# A helical minibinder against a mammalian interleukin

A tyrosine on one of the target's helices marked the binding site, offering a broad aromatic ring among several glutamates. The target was a mammalian interleukin, and the binder was a helical protein of 83 residues. Nothing here was measured: both the structures and the gains or losses in binding were predictions.

Target sequence: MWLLWAVLALAHSVGGPGPPSCPWEPFAGLVAVMEDLGSRNDGTLYTPDSLSVCPKEVLHCFVLELSVIGYEEGPLTGRTVNRLKRSLEQLATHLWGPRGGAASGPCPLCEGHPERPVPQFLAKLLELLQVACAGAHRAG

Starting binder: MPNLAGLSPEELKERGLAFVLEKIREARRANPGLTYEELLDTIHKAVEEFRAEAKRQQPEFSEEVINGILKFAIRQARRKAKQ

A model of the two together, with the target as the first chain:
């Protein structure tokens, strides 16, 4: 009961008319990597669970692990991955600018995050970008 | 670096991997606190050095050898990153 009221209050407090103001390029790039790769890579990647505490550091860890995909899959996939990596750097600047995105707690090294199969890594990245972009309206 | 001319793709991969693994050992000795990111940079730099020499000695070598070296070295390094 109270959860329903909390959700309705959140929806009303947002009040904004349009979708979050995020560039589309990272989402298109991520879908392109997912489509190009399919289930071909049988490895695992260090997969952060959240951007909340260490947004810039965690996004950097995702970018680093995307490089691993590019190295392992060769030049065609590598080119698609590089486009995604550049768009993620642009997104980070859009979301947090030069002064935002500071860590609010301890940040594990990239290898301190759980290992997940590549498809789950990519799906988690997509989820976290959607969450971050849903909040971007306020930073704007 | 040893003579690479005339080696098969398999022999090139073995030589390249040996070269890269030695570069990893050198980097870990110089910096026992080497991070995963620094380790990946070490691997990439070593592989690029090998590629340049392989291209000079055997201009028609297969670039697939390079991807194989990278894949194996990165996966081996990841296994050790938790130790």
């Amino acid at each position: 009961m109270w959860l329903l009221w909390a959700v309705l209050a959140l929806a009303h407090s947002v009040g904004g008319p349009g979708p979050p103001s995020c560039p589309w390029e990272p989402f298109a790039g991520l879908v392109a990597v997912m489509e190009d790769l399919g289930s071909r890579n049988d490895g695992t990647l260090y997969t952060p669970d959240s951007l909340s505490v260490c947004p810039k550091e965690v996004l950097h860890c995702f970018v680093l692990e995307l490089s691993v995909i590019g190295y392992e899959e060769g030049p065609l996939t590598g080119r698609t991955v590089n486009r995604l990596k550049r768009s993620l750097e642009q997104l980070a600047t859009h979301l947090w600018g030069p002064r935002g995105g500071a860590a609010s707690g301890p940040c594990p090294l990239c290898e301190g995050h759980p290992e997940r199969p590549v498809p789950q890594f990519l799906a988690k990245l997509l989820e976290l970008l959607q969450v971050a972009c849903a909040g971007a309206h306020r930073a704007g | 670096m040893p003579n690479l001319a005339g080696l098969s793709p398999e022999e090139l991969k073995e030589r390249g991997l040996a070269f890269v693994l030695e570069k990893i050992r050198e980097a870990r000795r110089a910096n026992p606190g080497l991070t995963y990111e620094e380790l990946l940079d070490t691997i990439h730099k070593a592989v690029e050095e090998f590629r340049a020499e392989a291209k000079r000695q055997q201009p028609e070598f297969s670039e697939e050898v390079i991807n194989g070296i990278l894949k194996f070295a990165i996966r081996q390094a990841r296994r050790k990153a938790k130790q």

The binder faced the target with its second and third helices. Each round mutated the working design, the best one found so far, and was judged against it.

## The helical face and its glutamates

Round 1 changed Tyr36 to Gln and Leu70 to Glu, and computed binding fell sharply. Tyr36, on helix 2, had lain against the target's Tyr46, Leu64, Glu65 and Glu111, hydrogen-bonding to Glu65 and the backbone of Glu111. Leu70, on helix 3, had touched target Tyr71. The variant could not be placed reliably, perhaps because it gave up nonpolar surface and brought a negative charge to an acidic site.

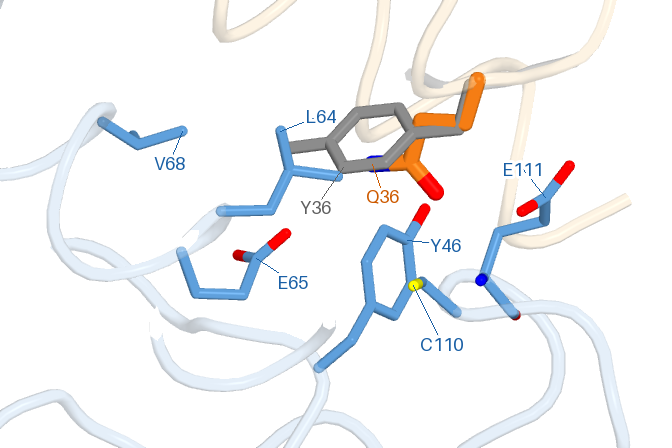
Tyr36 to Gln, laid onto the earlier pose near target Tyr46, Glu65 and Glu111, with the old side chain gray, the new one orange and target residues blue. Only one of the repeated predictions is pictured each time, with dashes for its possible hydrogen bonds; the text follows the consensus of the predictions, so the two can differ.

Round 2, Glu37 to Ser with Arg78 to His, was predicted to be harmful. Glu37 had hydrogen-bonded to target His60, whereas serine only grazed target Leu64. Arg78 had reached from helix 3 to form salt bridges with target Glu65 and Glu115 and a hydrogen bond to the backbone of target Thr44. Histidine, shorter and mostly neutral, merely rested on target Val68. Either loss could have accounted for the result.

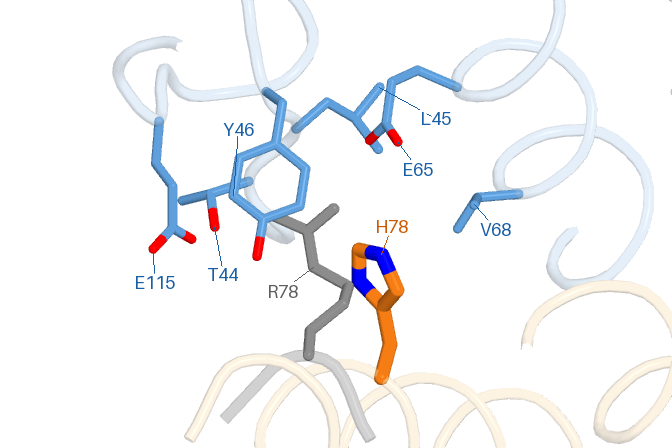
Arg78 to His, with target Thr44, Tyr46, Glu65, Val68 and Glu115.

In round 3, Leu40 to Ser and Lys82 to Arg sent computed binding far down. Leu40 had covered the target's Leu64 and Val68, while Lys82, near the binder's C terminus, had only brushed the surface. Neither replacement kept a steady contact, and the binder sat differently. Serine's inability to cover that hydrophobic patch seemed the likelier cause.

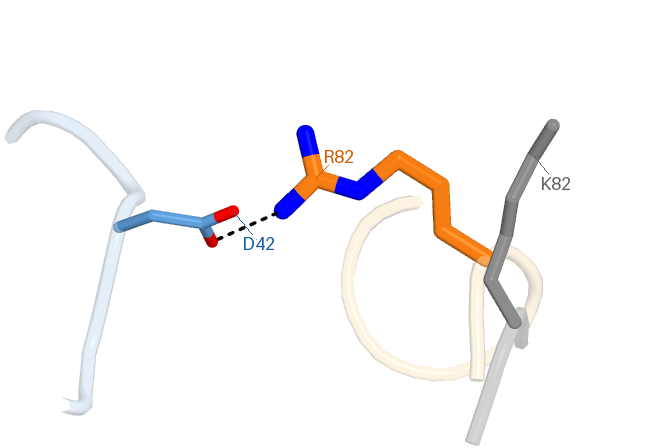
Lys82 to Arg near target Asp42, with the old binder laid onto the new pose.

Round 4 combined Leu34 to Met, Ile74 to Val and Lys82 to Val, and computed binding went up. Loop position 34 made no steady target contact with either residue. Ile74 had touched target Val68 and Tyr71; the smaller valine lay against target Tyr71 and Glu72. Val82 settled on target Glu111. Elsewhere, the binder's Arg51 met target Pro75, and its Lys71 gained a salt bridge to target Glu73 and a hydrogen bond to the backbone of target Arg40. The helices may have seated better, though no single mutation could be credited. All three were carried into the working design.

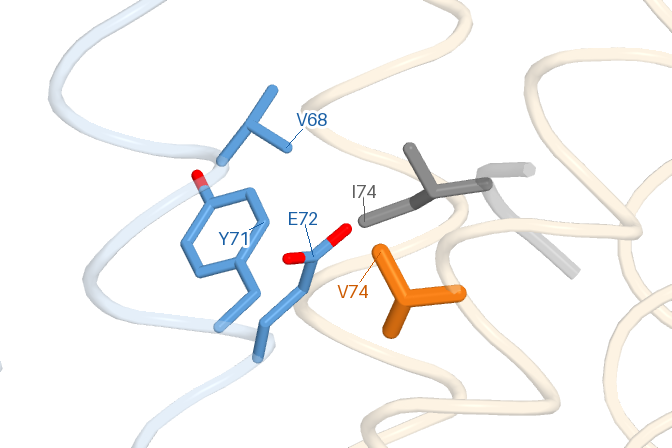
Ile74 to Val, with target Val68, Tyr71 and Glu72.

## The two ends of the site

Tyr36 to Ile, Glu37 to Thr and Lys71 to Tyr, tried in round 5, were together predicted to be very harmful. No dependable complex emerged. Isoleucine could not supply Tyr36's hydrogen bond to target Glu65, threonine was probably too short to reach target His60, and tyrosine lacked the charge that had paired Lys71 with target Glu73.

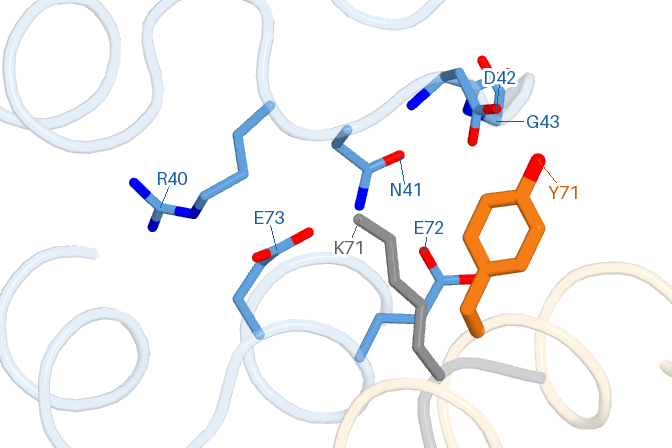
Lys71 to Tyr, laid onto the earlier pose near target Arg40, Asn41, Glu72 and Glu73.

Round 6 changed Glu63 to Tyr and Lys71 to Glu, with a steep fall in computed binding. Glu63 had only skimmed target Pro75. The charge reversal at position 71 was the stronger suspect, since it would put a carboxylate beside target Glu72 and Glu73, although the pose was too uncertain to show this.

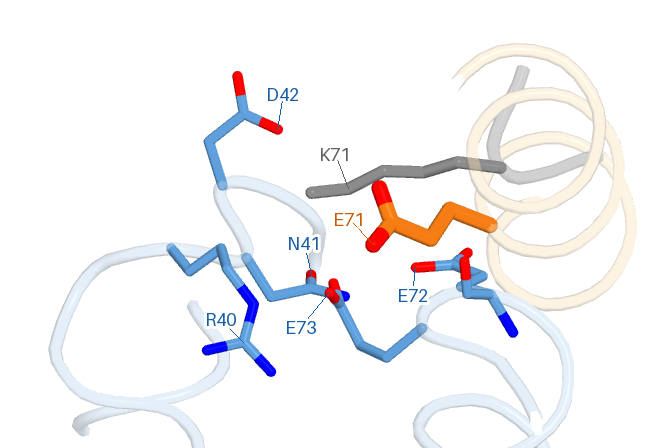
Lys71 to Glu, laid onto the earlier pose near target Arg40, Glu72 and Glu73.

With Tyr36 to Asn and Val47 to Ile in round 7, computed binding dropped heavily, and the binder found no clear placement. Val47 had been only a marginal neighbour of target Tyr71. Asparagine can form hydrogen bonds, but it was probably too small to replace a ring that now spanned the target's Tyr46, Glu65, Cys110 and Glu111.

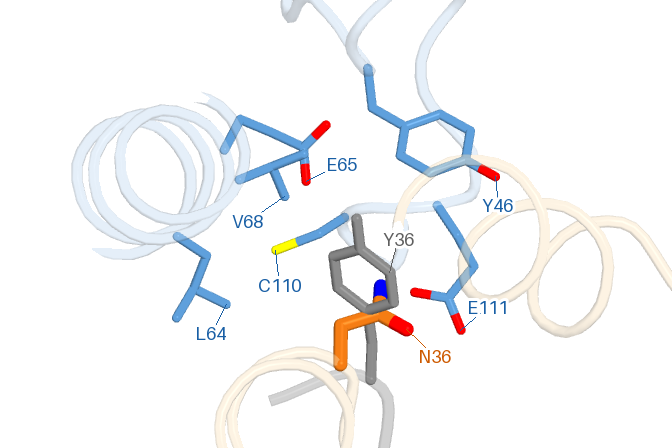
Tyr36 to Asn, laid onto the earlier pose near target Tyr46, Glu65, Cys110 and Glu111.

Round 8 paired Lys55 to Arg with Asn67 to Pro and was predicted to be strongly harmful. Position 55 stayed clear of the target. Asn67 had hydrogen-bonded to the backbone of target Glu73, whereas proline simply leaned on target Gly74. The binder gained some packing on target Leu64, Val68 and Tyr71, but its Tyr36 left target Cys110 and Glu111, and its Arg51 left target Pro75. Proline, which lacks a backbone NH, may have distorted helix 3.

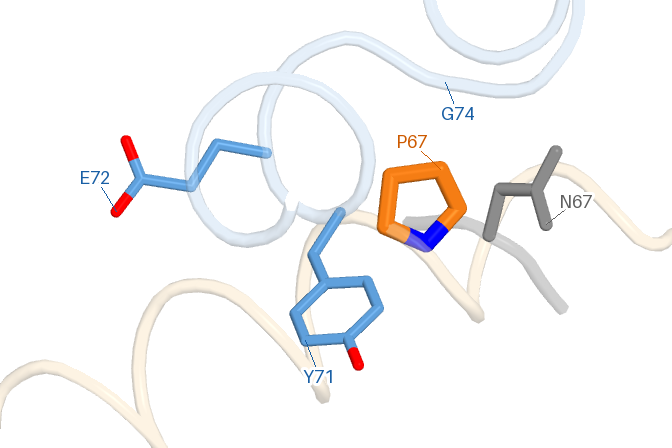
Asn67 to Pro near target Tyr71, Glu72 and Gly74, with the old binder laid onto the new pose.

In round 9, Tyr36 to Leu and His44 to Phe lowered computed binding greatly. His44 had rested on target Tyr71 from helix 2. Both replacements could offer nonpolar packing, but neither side chain could hydrogen-bond, and no trustworthy pose resulted. Hydrophobicity alone was apparently insufficient for this pair of positions.

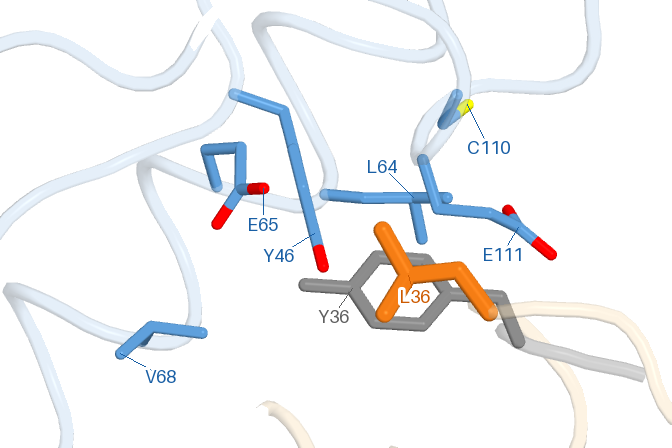
Tyr36 to Leu, with target Tyr46, Leu64, Glu65 and Glu111.

Round 10 introduced Tyr36 to Ser, Val47 to Thr and Asn67 to Leu, and computed binding went down. The binder shifted, with Ser36 hydrogen-bonding to target Glu111 and the backbone of target Cys110, and Thr47 to target Tyr71. Leu67 lost the hold that asparagine had provided, and the binder's Lys71 lost its bonds to target Arg40 and Glu73. New polar contacts, including a salt bridge from the binder's Arg78 to target Glu111, may explain why this loss was milder than in the other rounds that had replaced Tyr36.

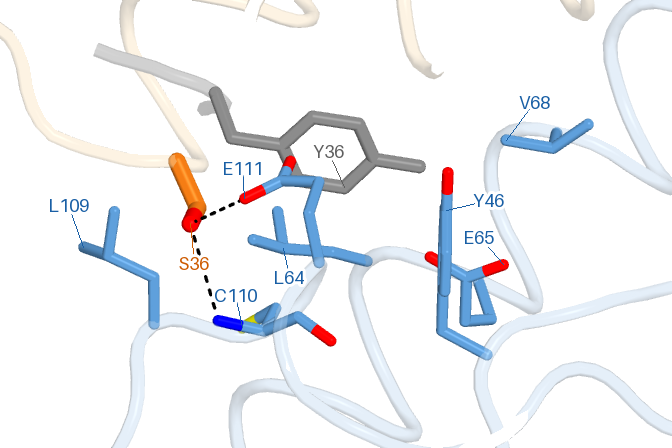
Tyr36 to Ser, with target Tyr46, Glu65, Cys110 and Glu111.

Tyr36 to Asn returned in round 11 alongside Lys71 to Arg, and the pair was predicted to be severely harmful. The binder's position was again unresolved. Arginine preserved the charge facing target Glu73, but the asparagine had already accompanied a large loss, so this round said little about arginine itself.

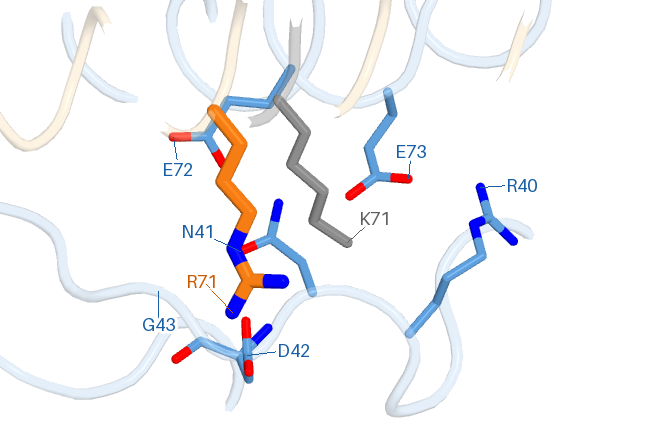
Lys71 to Arg, laid onto the earlier pose near target Arg40, Glu72 and Glu73.

## The hydrophobic centre and its rim

Round 12 changed Glu37 to Val, Arg51 to Leu and Val74 to Met, which brought computed binding down. Val37 still touched target Leu64 but could not hydrogen-bond to target His60, and Leu51 no longer met target Pro75. Met74 kept valine's partners, target Tyr71 and Glu72. The binder's Arg78 also came off target Tyr46 and Val68, and its Lys71 off target Arg40. The cost may have come from several modest losses around the rim.

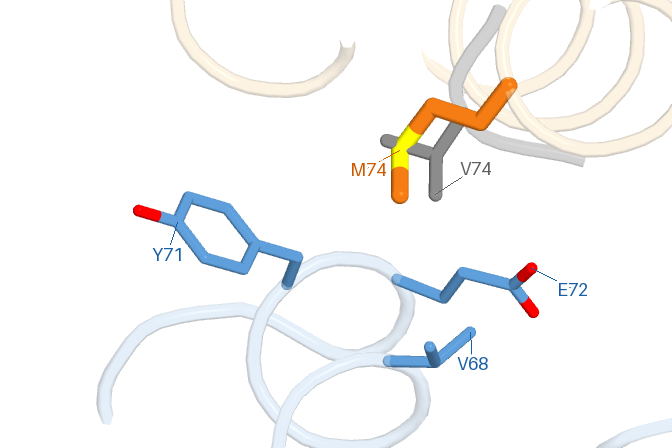
Val74 to Met, with target Val68, Tyr71 and Glu72.

For Leu40 to Tyr with Val82 to Gly in round 13, the predicted harm was large. The complex could not be modelled with confidence. A rigid ring with a hydroxyl may have fitted poorly where leucine had met target Leu64 and Val68, and glycine had no side chain to lay against target Glu111.

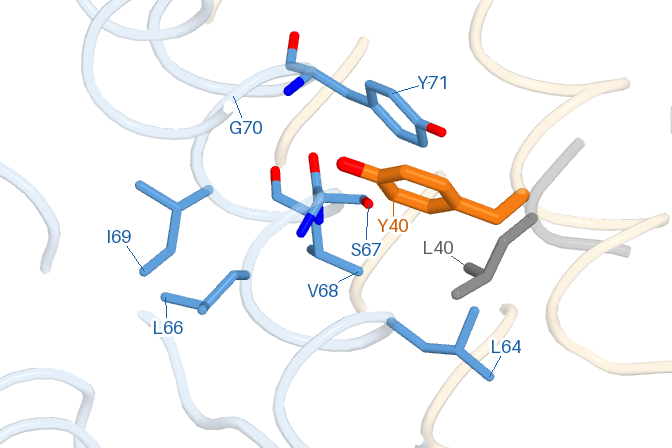
Leu40 to Tyr, laid onto the earlier pose near target Leu64, Val68 and Tyr71.

Computed binding plunged in round 14, which made the mutations Leu40 to Met and Asn67 to Leu. Methionine kept the hydrophobic character facing target Leu64 and Val68, yet no reliable pose was found. Leucine's branched shape may have mattered, but so may the hydrogen bond from Asn67 to the backbone of target Glu73.

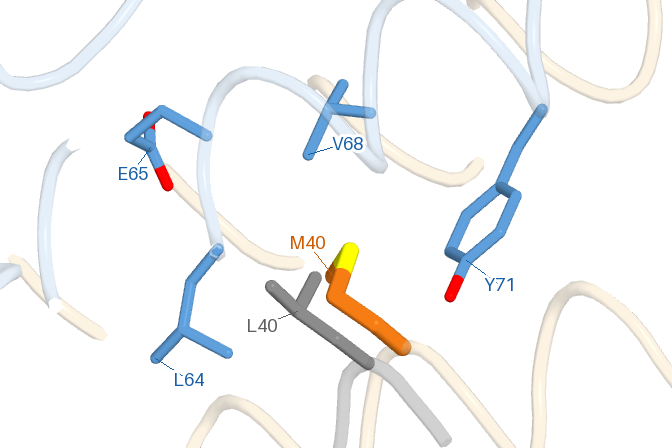
Leu40 to Met, laid onto the earlier pose near target Leu64, Val68 and Tyr71.

Round 15 combined Leu40 to Lys, Lys71 to Arg and Arg75 to Tyr, and was predicted to be highly harmful. Arg75, on helix 3, had formed salt bridges with target Asp42 and Glu72 and a hydrogen bond with target Asn41. The variant, whose placement was uncertain, removed a charge from this acidic region and added one over the hydrophobic patch. Both were plausible penalties.

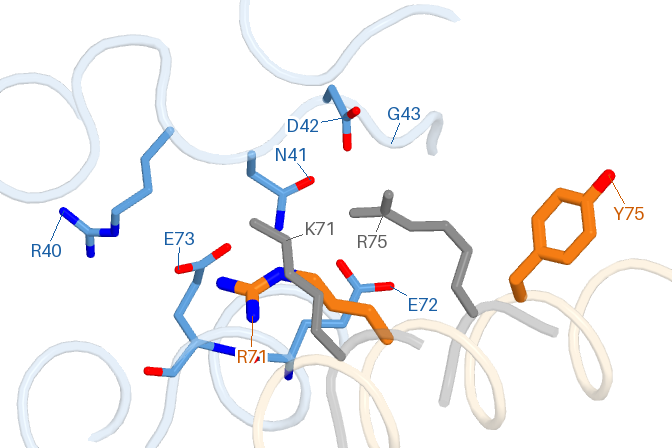
Arg75 to Tyr and Lys71 to Arg, laid onto the earlier pose near target Asn41, Asp42, Glu72 and Glu73.

In round 16, Glu49 to Ala and Ala81 to Ser were predicted to be helpful. Neither position, on helices 2 and 3 respectively, touched the target steadily before or after, so contacts did not explain the gain. Alanine favours helices, and removing a negative charge might suit an acidic partner, but these remained conjectures. Both mutations joined the working design.

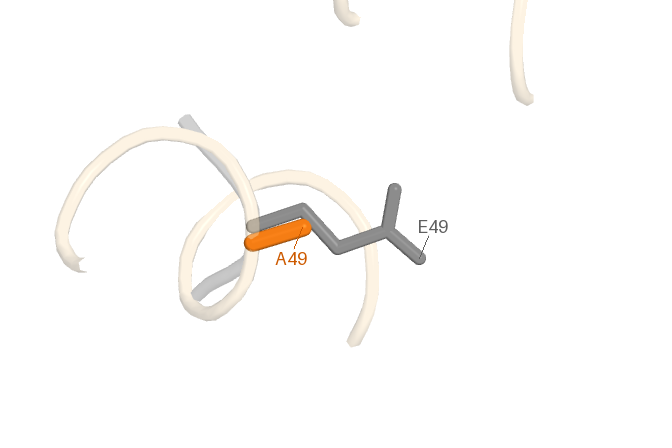
Glu49 to Ala, with no target residue close enough to be drawn.

Leu40 to Phe, His44 to Trp and Arg78 to Trp made up round 17, and computed binding went down sharply. No credible arrangement was obtained. The larger rings may have crowded the target's Leu64, Val68 and Tyr71, and tryptophan could not reproduce the salt bridge from Arg78 to target Glu65.

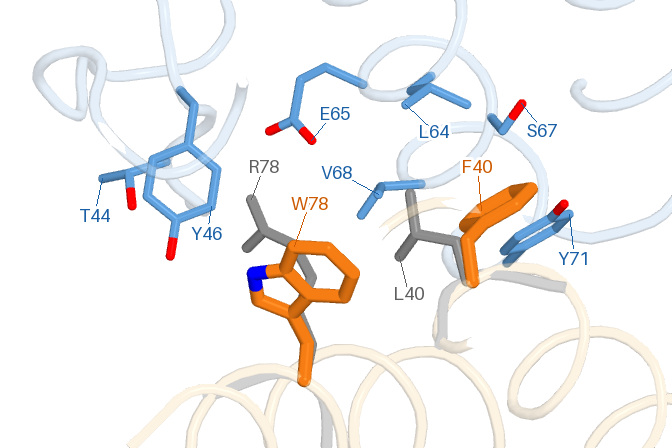
Arg78 to Trp and Leu40 to Phe, laid onto the earlier pose near target Tyr46, Leu64, Glu65 and Val68.

Round 18 changed Glu37 to Val, Glu63 to Gln and Lys71 to Leu, at a heavy cost in computed binding and with no settled pose. Position 63 was peripheral, but the other replacements could not maintain the polar links to target His60, Arg40 and Glu73. Val37 had accompanied a milder loss in round 12, which cast some suspicion on the loss of the lysine.

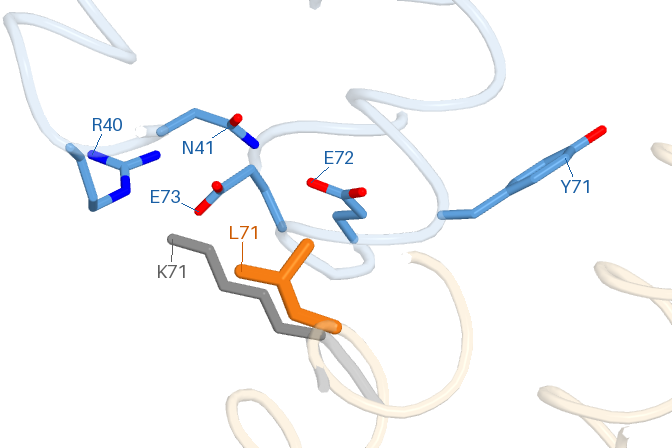
Lys71 to Leu, laid onto the earlier pose near target Arg40, Glu72 and Glu73.

Round 19 paired Leu40 to Met with Lys71 to Ala, and computed binding fell a long way. Met40 touched target Leu64 but no longer Val68. Ala71 stayed against target Glu72 without lysine's bonds to target Arg40 and Glu73, and the binder's Arg75 lost its hydrogen bond to target Asn41. Gains elsewhere, including a hydrogen bond from the binder's His44 to target Tyr71, apparently did not compensate.

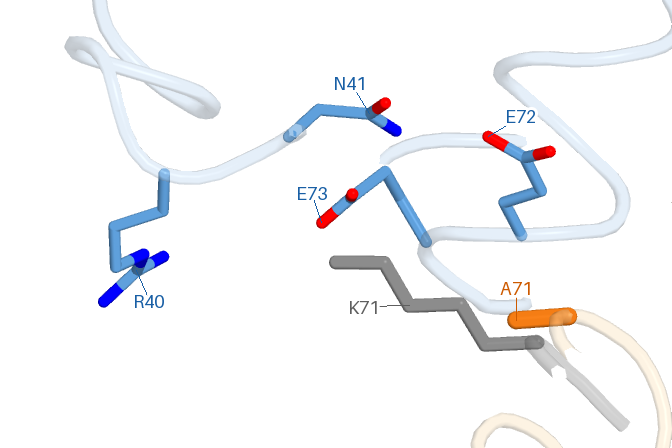
Lys71 to Ala, with target Arg40, Asn41, Glu72 and Glu73.

## The whole interface

The best design was that of round 16, carrying Leu34 to Met, Glu49 to Ala, Ile74 to Val, Ala81 to Ser and Lys82 to Val. Its computed binding was far above that of the starting binder, and its interface was predicted with confidence.

Final binder: MPNLAGLSPEELKERGLAFVLEKIREARRANPGMTYEELLDTIHKAVEAFRAEAKRQQPEFSEEVINGILKFAVRQARRKSVQ

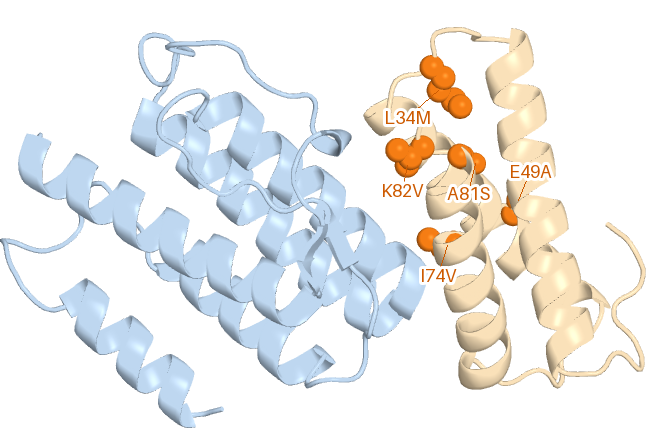
The whole final complex, with the target pale blue, the binder pale orange and side chains that differ from the start as orange spheres.

## What this target wants

Because mutations always came in groups, the role of each position was an inference. On helix 2, the predictions favored Tyr36, with a ring for target Tyr46, Cys110 and Glu111 and a hydroxyl for target Glu65. They also favored Leu40 over target Leu64 and Val68, Glu37 beside target His60, His44 against target Tyr71, and Arg51 reaching target Pro75.

On helix 3, they favored long, positive side chains facing the target's acids: Lys71 for Glu73, Arg75 for Asp42 and Glu72, and Arg78 for Glu65. Compact valines suited position 74, against target Tyr71 and Glu72, and nearby loop position 82, against target Glu111.

The predictions argued against replacing Tyr36 or Leu40, even with other hydrophobic residues, and against neutralizing or reversing the charges on helix 3. Extra aromatic bulk in the centre and proline or leucine at position 67 also appeared only in poorer designs. Computed binding rose when the main anchors were left intact and the residues around them were adjusted.